Substitutions in a minibinder designed against bacterial diaminopimelate epimerase

The starting design was a 63-residue minibinder that lay with its first strand paired along a strand of the target, a bacterial diaminopimelate epimerase. All structures and binding outcomes described here were computed, and none was tested by experiment.

Target sequence: MVATVDMGVVNPGPDPDVADLMAVVGAPVAAVKRWKTGDIGNPHVVCEVDNPDDIDLAVAGPAVEAHFSEGANVHFVAVSGLNELTVRVWERGAGITNACGTGATVSASLFRDWGLVDSKVVVRMPGGDALVDLAGPITLTGPATHVADLDMPYV

Starting binder sequence: MRFRVYAHPLLTEPGPDGLRILADYWDITDPPPVLVARDYVPIAGLLESAREEGRRTARRLSQ

This is the structural model for those sequences.
């Protein structure tokens, strides 16, 4: 089953504690072409790369996050086709995870701001694909998994 | 009341009790199904988390 969720509004994200973030972090992020931050109720750093699987995420993720006083989710993102992004994430408070729907949304929004994608964007993550629609109220469409049917007594 | 519960595996967030996952609660007592709650619930013990939120939802709808 699939479901569509209203994601809200992408706002400007936090500033790092240094002016030249990627130069300060150095070798782990040498492949980053540009970066920007966004916030959708939680903070995200979005880094454009040619191939996110070339990034040592266990090194680069925490090294980038360390420059944000409240932490941040760190995404390494590539255009992998027409209106298609591939994302790998280091999540604040969790480390490497298989999916980050808020990060997929912020990544699509910032890549559209850069002119790299349009308003309807497929975001590929290890845990599955999401369709982010930026054309109106921002939505994410992705898998919905049955958990249970619950019989509750009337109160 | 009878609820059908779905989770959104791409929509998780960290919480004080570990990762939480967005869950939808559909009242399916009578057709057509009606979405009556959408909330983040703990992934650890997901079935019990779904039951606890289901109890809160049933109480709210009964008032």
């Amino acid at each position: 089953m699939v479901a569509t969720v209203d994601m809200g509004v992408v706002n400007p994200g936090p500033d790092p504690d240094v002016a030249d973030l990627m130069a300060v972090v150095g070798a782990p992020v040498a492949a980053v072409k540009r970066w920007k931050t966004g916030d959708i109720g939680n903070p995200h750093v979005v880094c454009e790369v040619d191939n996110p699987d070339d990034i040592d995420l266990a090194v680069a993720g925490p090294a980038v996050e360390a420059h944000f006083s409240e932490g941040a989710n760190v995404h390494f993102v590539a255009v992998s086709g027409l209106n298609e992004l591939t994302v790998r994430v280091w999540e604040r408070g969790a480390g490497i995870t298989n999916a980050c729907g808020t990060g997929a949304t912020v990544s699509a929004s910032l890549f559209r701001d850069w002119g790299l994608v349009d308003s309807k964007v497929v975001v590929r993550m290890p845990g599955g694909d999401a369709l982010v629609d930026l054309a109106g109220p921002i939505t994410l469409t992705g898998p919905a998994t049955h958990v249970a049917d619950l019989d509750m007594p009337y109160v | 009341m009878r609820f059908r519960v779905y989770a959104h595996p791409l929509l998780t967030e960290p919480g004080p009790d570990g990762l939480r996952i967005l869950a939808d609660y559909w009242d399916i007592t009578d057709p057509p199904p009606v979405l009556v709650a959408r909330d983040y619930v703990p992934i650890a013990g997901l079935l019990e988390s779904a039951r606890e939120e289901g109890r809160r939802t049933a109480r709210r709808l009964s008032q």

Backbone hydrogen bonds joined binder M1, F3, V5 and A7 to the target strand between T145 and M152. Alongside them, binder R2 formed salt bridges with target D149 and D151, binder R4 paired with target D149, and binder Y6 rested against target M1, A144, T145 and H146. In the following loop, binder L10 nestled among target A99, M125, G128, A130 and P143. Binder L11, L22 and R38 gathered around target V5, while the binder helix reached target V147, M152 and V155 through L46, A58 and S62, respectively. Each mutant was made from, and compared with, the best design up to that point, called the template.

Y6S + L22T was predicted to diminish binding sharply. In the binder's first strand, serine only grazed the surface that the tyrosine ring had covered, and in the third strand, threonine lost the leucine's hold on target V5. New contacts elsewhere, including a hydrogen bond from binder E13 to target N42, evidently did not compensate. Both smaller side chains probably buried less surface, although their separate costs could not be told from this mutant.

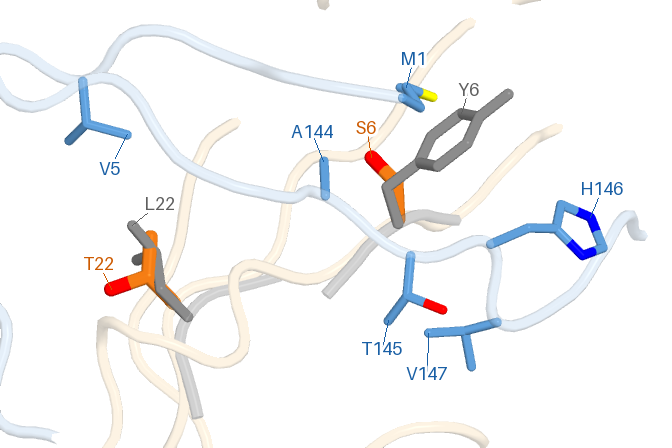
Y6S + L22T near target M1, V5 and A144 to V147, with old side chains in gray, new ones in orange and target residues in blue. In every panel, a dashed line is a polar contact in that particular model; the text goes by what most predictions agree on, which may be fewer bonds.

Y6F left predicted binding essentially unchanged and was not kept. Phenylalanine still lay against target M1, T145 and H146, giving up only the contact with A144. The tyrosine hydroxyl therefore seemed dispensable, with the aromatic ring supplying most of what this position offered.

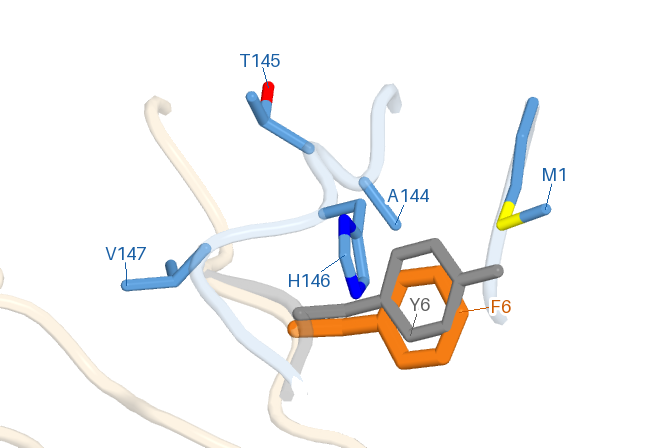
Y6F beside target M1, A144, T145, H146 and V147.

On its own, L22E was predicted to diminish binding greatly. Leucine had sat against target V5, whereas glutamate scarcely reached it, and binder Y6 also lost its contact with target T145. A carboxylate is costly to shield from water and finds no partner in a valine side chain, which probably explained the preference for leucine.

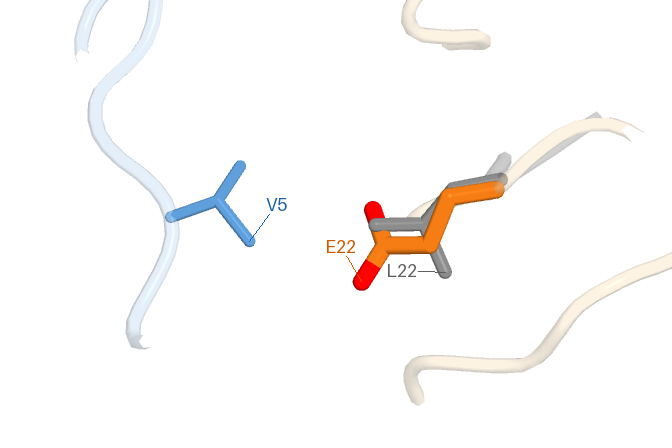
L22E beside target V5.

L10P + G54E was also expected to diminish binding severely. The mutant could not be placed reliably on the target, so its contacts were unknown. In the template, binder L10 had filled a largely nonpolar pocket and made a backbone hydrogen bond with target G101, while G54 in the binder helix had just brushed target L150 and M152. Proline, which restricts the backbone and lacks an amide hydrogen, may have distorted the loop, and glutamate may have brought charge too close to nonpolar residues. Either or both could have been responsible.

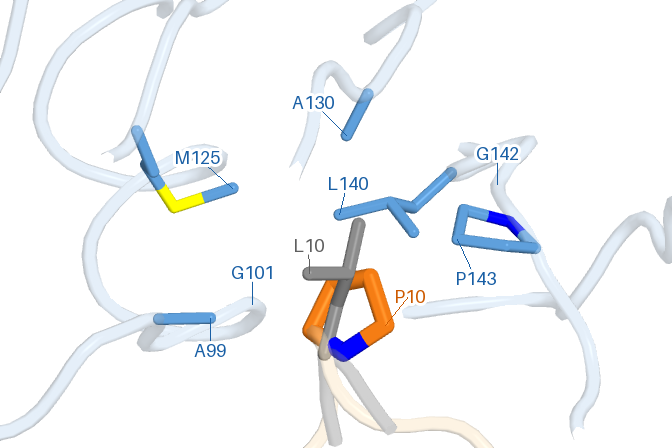
L10P among target A99, G101, M125, A130 and P143.

G54A made no appreciable difference to predicted binding, and the template stood. Like glycine, alanine made only glancing contact with target L150 and M152. The binder helix apparently had room for a methyl group here, but gained little interface from it.

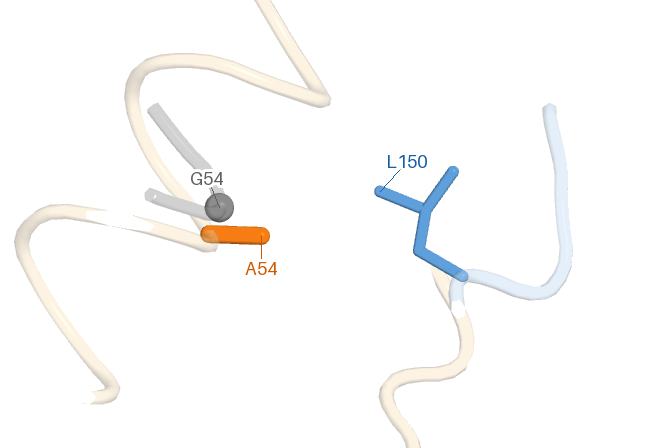
G54A beside target L150.

The L22F + T29I mutant was predicted to diminish binding by a wide margin. Phenylalanine still lay against target V5, binder position 29 had no lasting target contact before or after, and binder L11 gained a contact with target L140. These contacts did not explain the loss. The ring may have fitted poorly, or either substitution may have disturbed the binder's own fold.

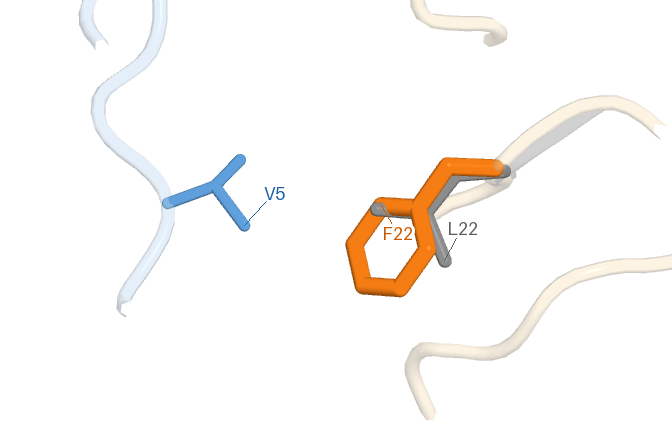
L22F beside target V5.

L19P + A50V was predicted to boost binding, and this mutant became the template. In the binder helix, A50 had only skimmed target V147 and L150, whereas valine settled against both. Binder L47 also gained contact with target V147, as binder V5 lost it. In the third strand, proline gave up the faint contact between binder L19 and target A94. Better filling of the hydrophobic patch by valine was the more obvious explanation, but neither substitution was tried alone, and proline might have contributed by shaping the backbone.

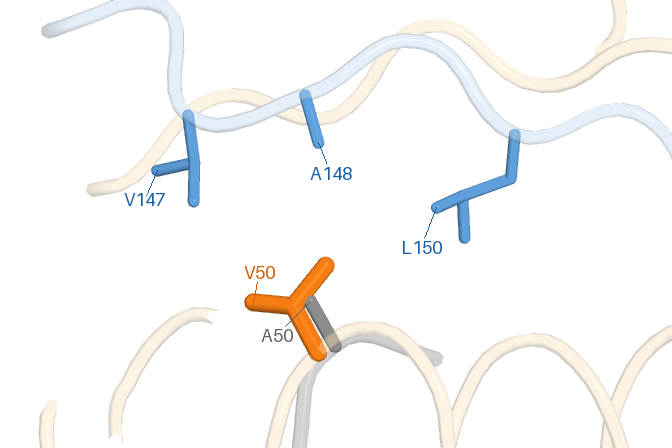
A50V beside target V147, A148 and L150.

With S62A, predicted binding stayed about the same, so serine was retained. Near the end of the binder helix, alanine rested against target V155, which serine had only brushed in the current template. A methyl group suits a valine neighbor, but this small contact at the rim of the interface seemed to count for little.

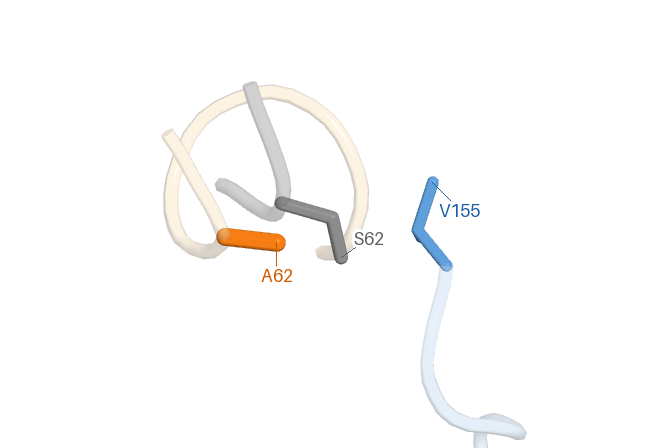
S62A beside target V155.

R4W + R59L was predicted to diminish binding. Binder R4 had lain against target H146 and D149 and formed a salt bridge with the latter. Tryptophan made only a hydrogen bond to that aspartate, and the nearby bridge from binder R2 to target D151 also disappeared. In the helix, leucine at position 59 reached target V155, where arginine had made no stable contact. Weaker charge pairing along the acidic target strand plausibly outweighed that gain, though the substitutions were not separated.

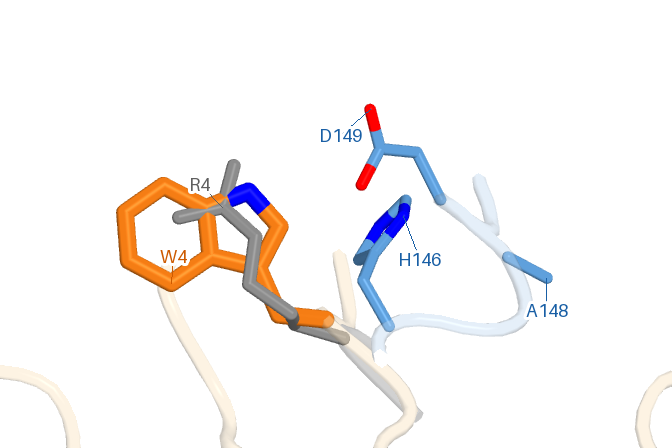
R4W beside target H146, A148 and D149.

The single substitution Y25F was predicted to boost binding and was carried into the template. This residue in the binder's third strand made only marginal contact with target L150 in either form, and the one change elsewhere was that binder L47 lost contact with target V147. The contacts thus offered no clear reason for the gain. Removing the hydroxyl may have let the ring sit more comfortably in nonpolar surroundings.

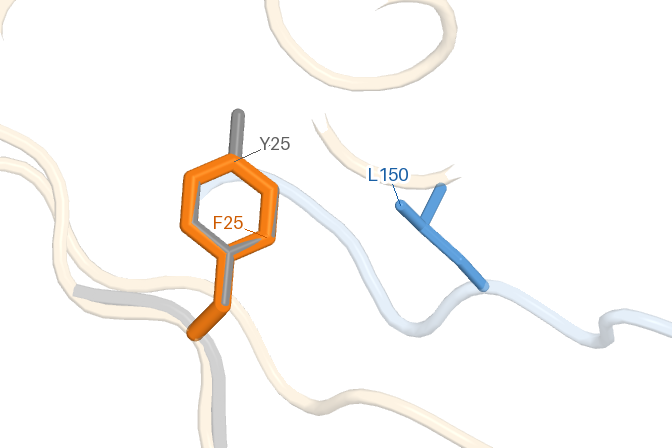
Y25F beside target L150.

R51W was neutral for predicted binding and was not adopted. Arginine in the binder helix had hardly reached target L150, while tryptophan spread across target L150, M152 and P153. The indole suited these nonpolar residues chemically, yet covering more of the target did not in itself make a better design.

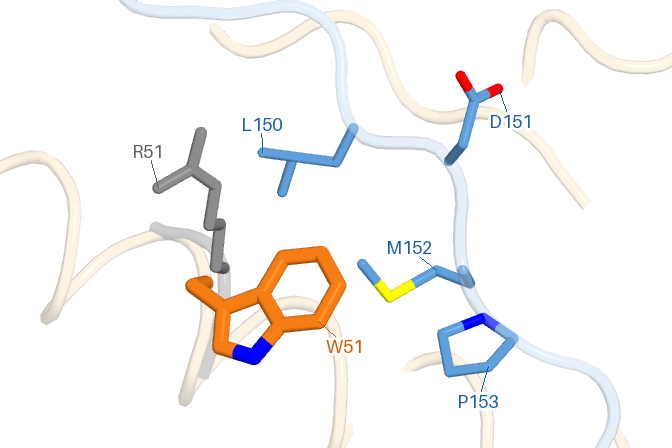
R51W beside target L150, D151, M152 and P153.

Predicted binding likewise held steady with R55V, leaving the template as it was. Both arginine and valine at this helix position merely grazed target M152. Trading a long, charged side chain for a short, nonpolar one probably mattered little because neither was closely engaged.

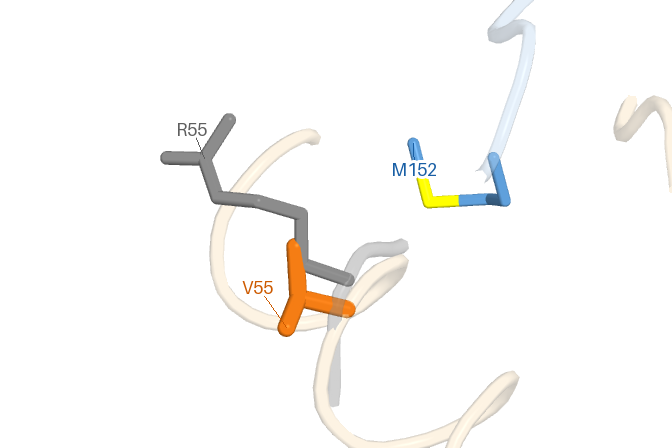
R55V beside target M152.

Together, V5N + R38I were expected to diminish binding. Asparagine at binder position 5 preserved the backbone hydrogen bonds to target V147 and A148, but leaned on target V147 in place of L150. In the fourth strand, isoleucine kept only a trace of the contact that binder R38 had made with target V5. A polar amide beside a hydrophobic patch and a shorter reach from position 38 were both plausible costs, and new contacts from binder P14 and F25 did not make up the difference.

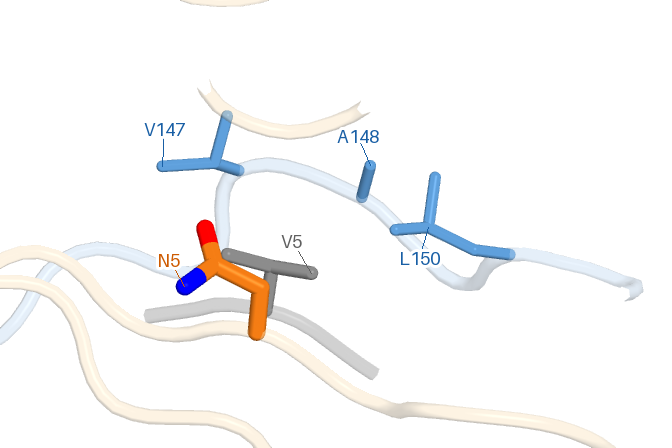
Binder V5N beside target V147, A148 and L150.

V50Q + A58I was predicted to diminish binding steeply. Glutamine at binder position 50 lost the valine's contacts with target V147 and L150, whereas isoleucine farther along the helix still met target M152, as alanine had. Binder V5 and R51 picked up contacts with the vacated patch without rescuing the design. The result fitted a need for a compact nonpolar residue at position 50, although crowding by isoleucine could not be excluded.

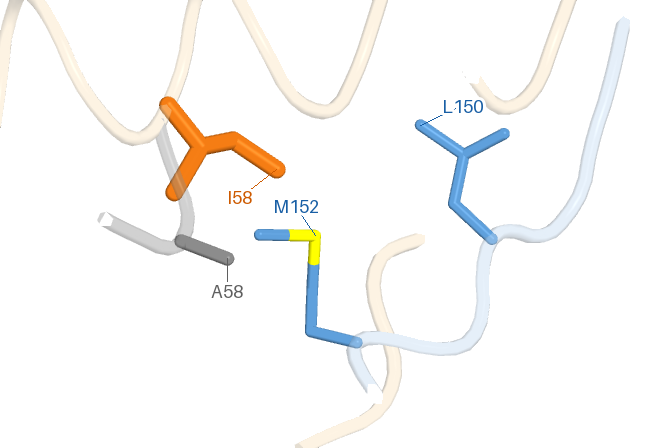
A58I beside target L150 and M152, with the old binder laid onto the new pose.

R2W had no clear effect on predicted binding and was not kept. The binder arginine's salt bridges to target D149 and D151 gave way to an indole lying across target D149, L150 and D151. Contacts also appeared between the binder and target M152, Y154 and V155. Either the salt bridges contributed little, as is common for those exposed to water, or the new contacts replaced them.

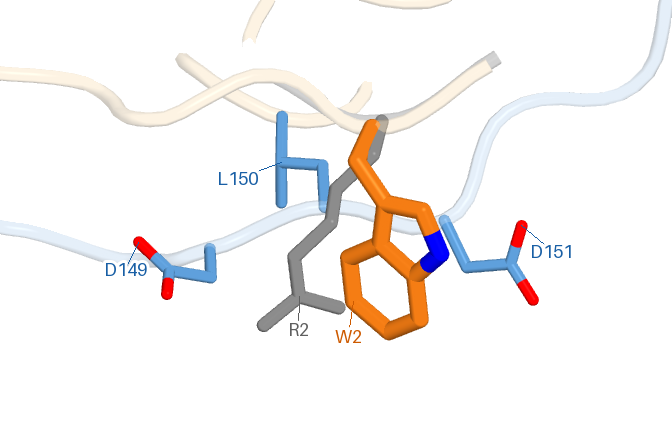
R2W beside target D149, L150 and D151.

L10T + R55Y was predicted to diminish binding heavily. Threonine in the binder loop stayed against target M125 and G128 and hydrogen-bonded to the backbone of target D129, but lost the leucine's contacts with target A130 and P143 and its backbone bond to target G101. Tyrosine at binder position 55 remained as loosely associated with target M152 as arginine had been. The loop substitution was therefore the likelier cause, since a small polar residue is a poor filler for a nonpolar pocket, but it was not tested alone.

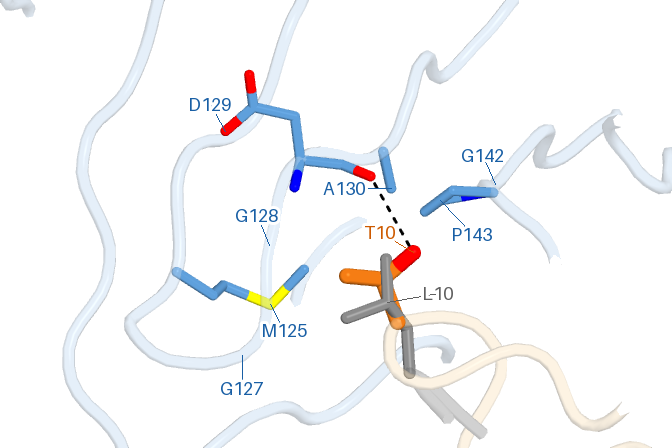
L10T among target M125, G128, D129, A130 and P143.

The combination F3M + L10V was modelled as diminishing binding. Methionine at binder position 3 kept the backbone bond to target L150 and the contact with target M152. Valine at position 10 kept the bond to target G101 and most of the pocket contacts, exchanging target A130 for A99. With so much preserved, the cause was uncertain: the shorter, branched valine may have filled the pocket less fully, or flexible methionine may have supported the strand less well than phenylalanine.

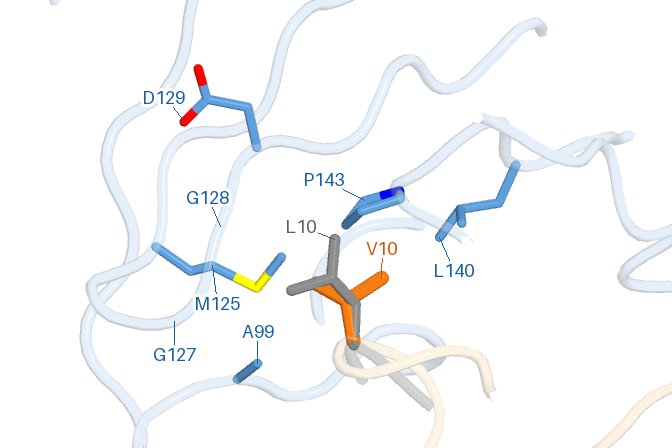
L10V among target A99, M125, G128, L140 and P143.

R2L left predicted binding much as it was, and arginine stayed in the template. Leucine lost the salt bridges and only skimmed target D149, L150 and D151, while the same outlying contacts appeared as with R2W. Because even this loosely engaged side chain was tolerated, the charge at binder position 2 seemed unnecessary.

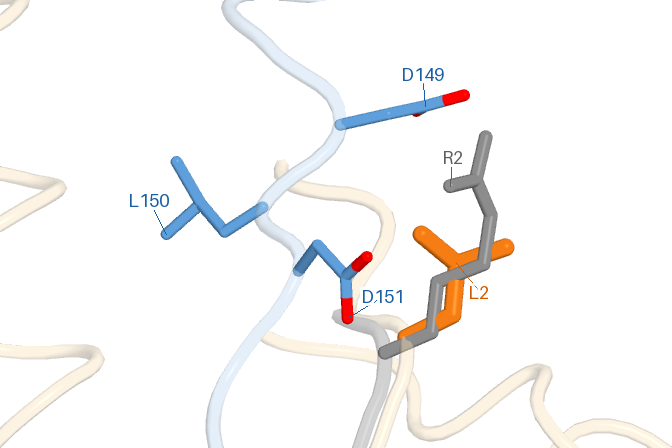
R2L beside target D149, L150 and D151.

V5R + L22I was predicted to diminish binding drastically. Arginine at binder position 5 maintained the backbone pairing but shifted its contact from target L150 to V147, and binder V50 and A58 lost contact with target V147 and M152, respectively. Isoleucine at binder position 22 no longer held on to target V5. A long, charged side chain may have pushed the helix off the hydrophobic patch, and isoleucine's branching may have denied it leucine's reach, but their shares of the loss were unresolved.

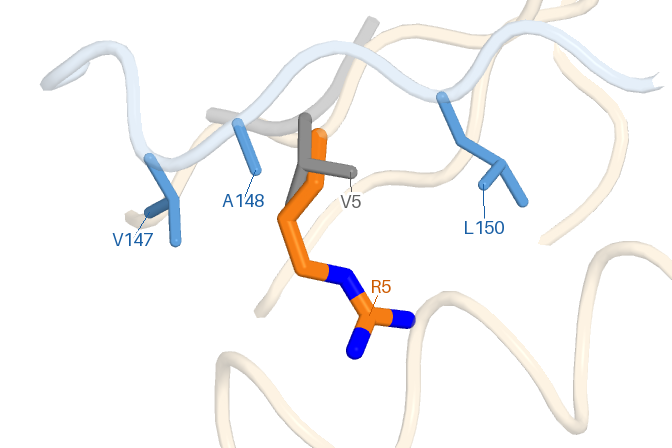
Binder V5R beside target V147, A148 and L150.

The best design overall carried L19P + Y25F + A50V. Together these substitutions were predicted to boost binding greatly over the starting design, and the interface was modelled with confidence.

Final binder sequence: MRFRVYAHPLLTEPGPDGPRILADFWDITDPPPVLVARDYVPIAGLLESVREEGRRTARRLSQ

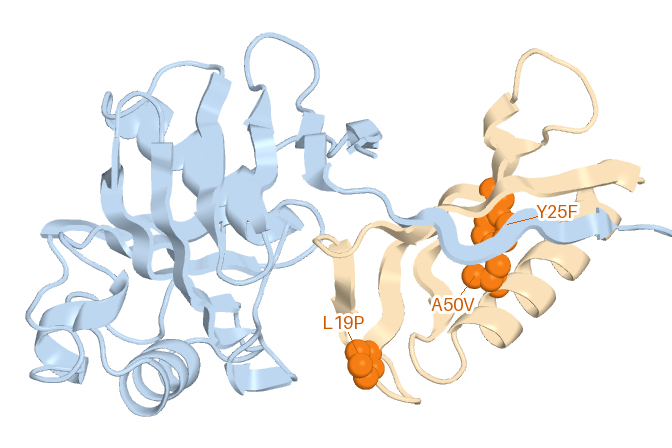
The final complex, with the target in pale blue, the binder in pale orange and the side chains of L19P + Y25F + A50V as orange spheres.

For this target, the predictions favored a binder strand paired with target T145 to M152 and supported by well-fitted nonpolar side chains. On the binder, these were leucine at position 10 in the pocket by target M125 and P143, leucine at 22 against target V5, an aromatic ring at 6, and valines at 5 and 50 on the patch formed by target V147 and L150. Phenylalanine was preferred to tyrosine at binder position 25, and arginine appeared worth keeping at 4, opposite target D149. Single substitutions supported the conclusions for positions 6, 22 and 25, while the others, like any benefit of proline at 19, rested on paired changes. Binder positions 2, 51, 54, 55 and 62 accepted the single substitutions tried without gaining from them. The predictions argued against polar or charged side chains at binder positions 5, 10, 22 and 50, against proline at 10, and against assuming that another hydrophobic shape could stand in for leucine at 10 or 22.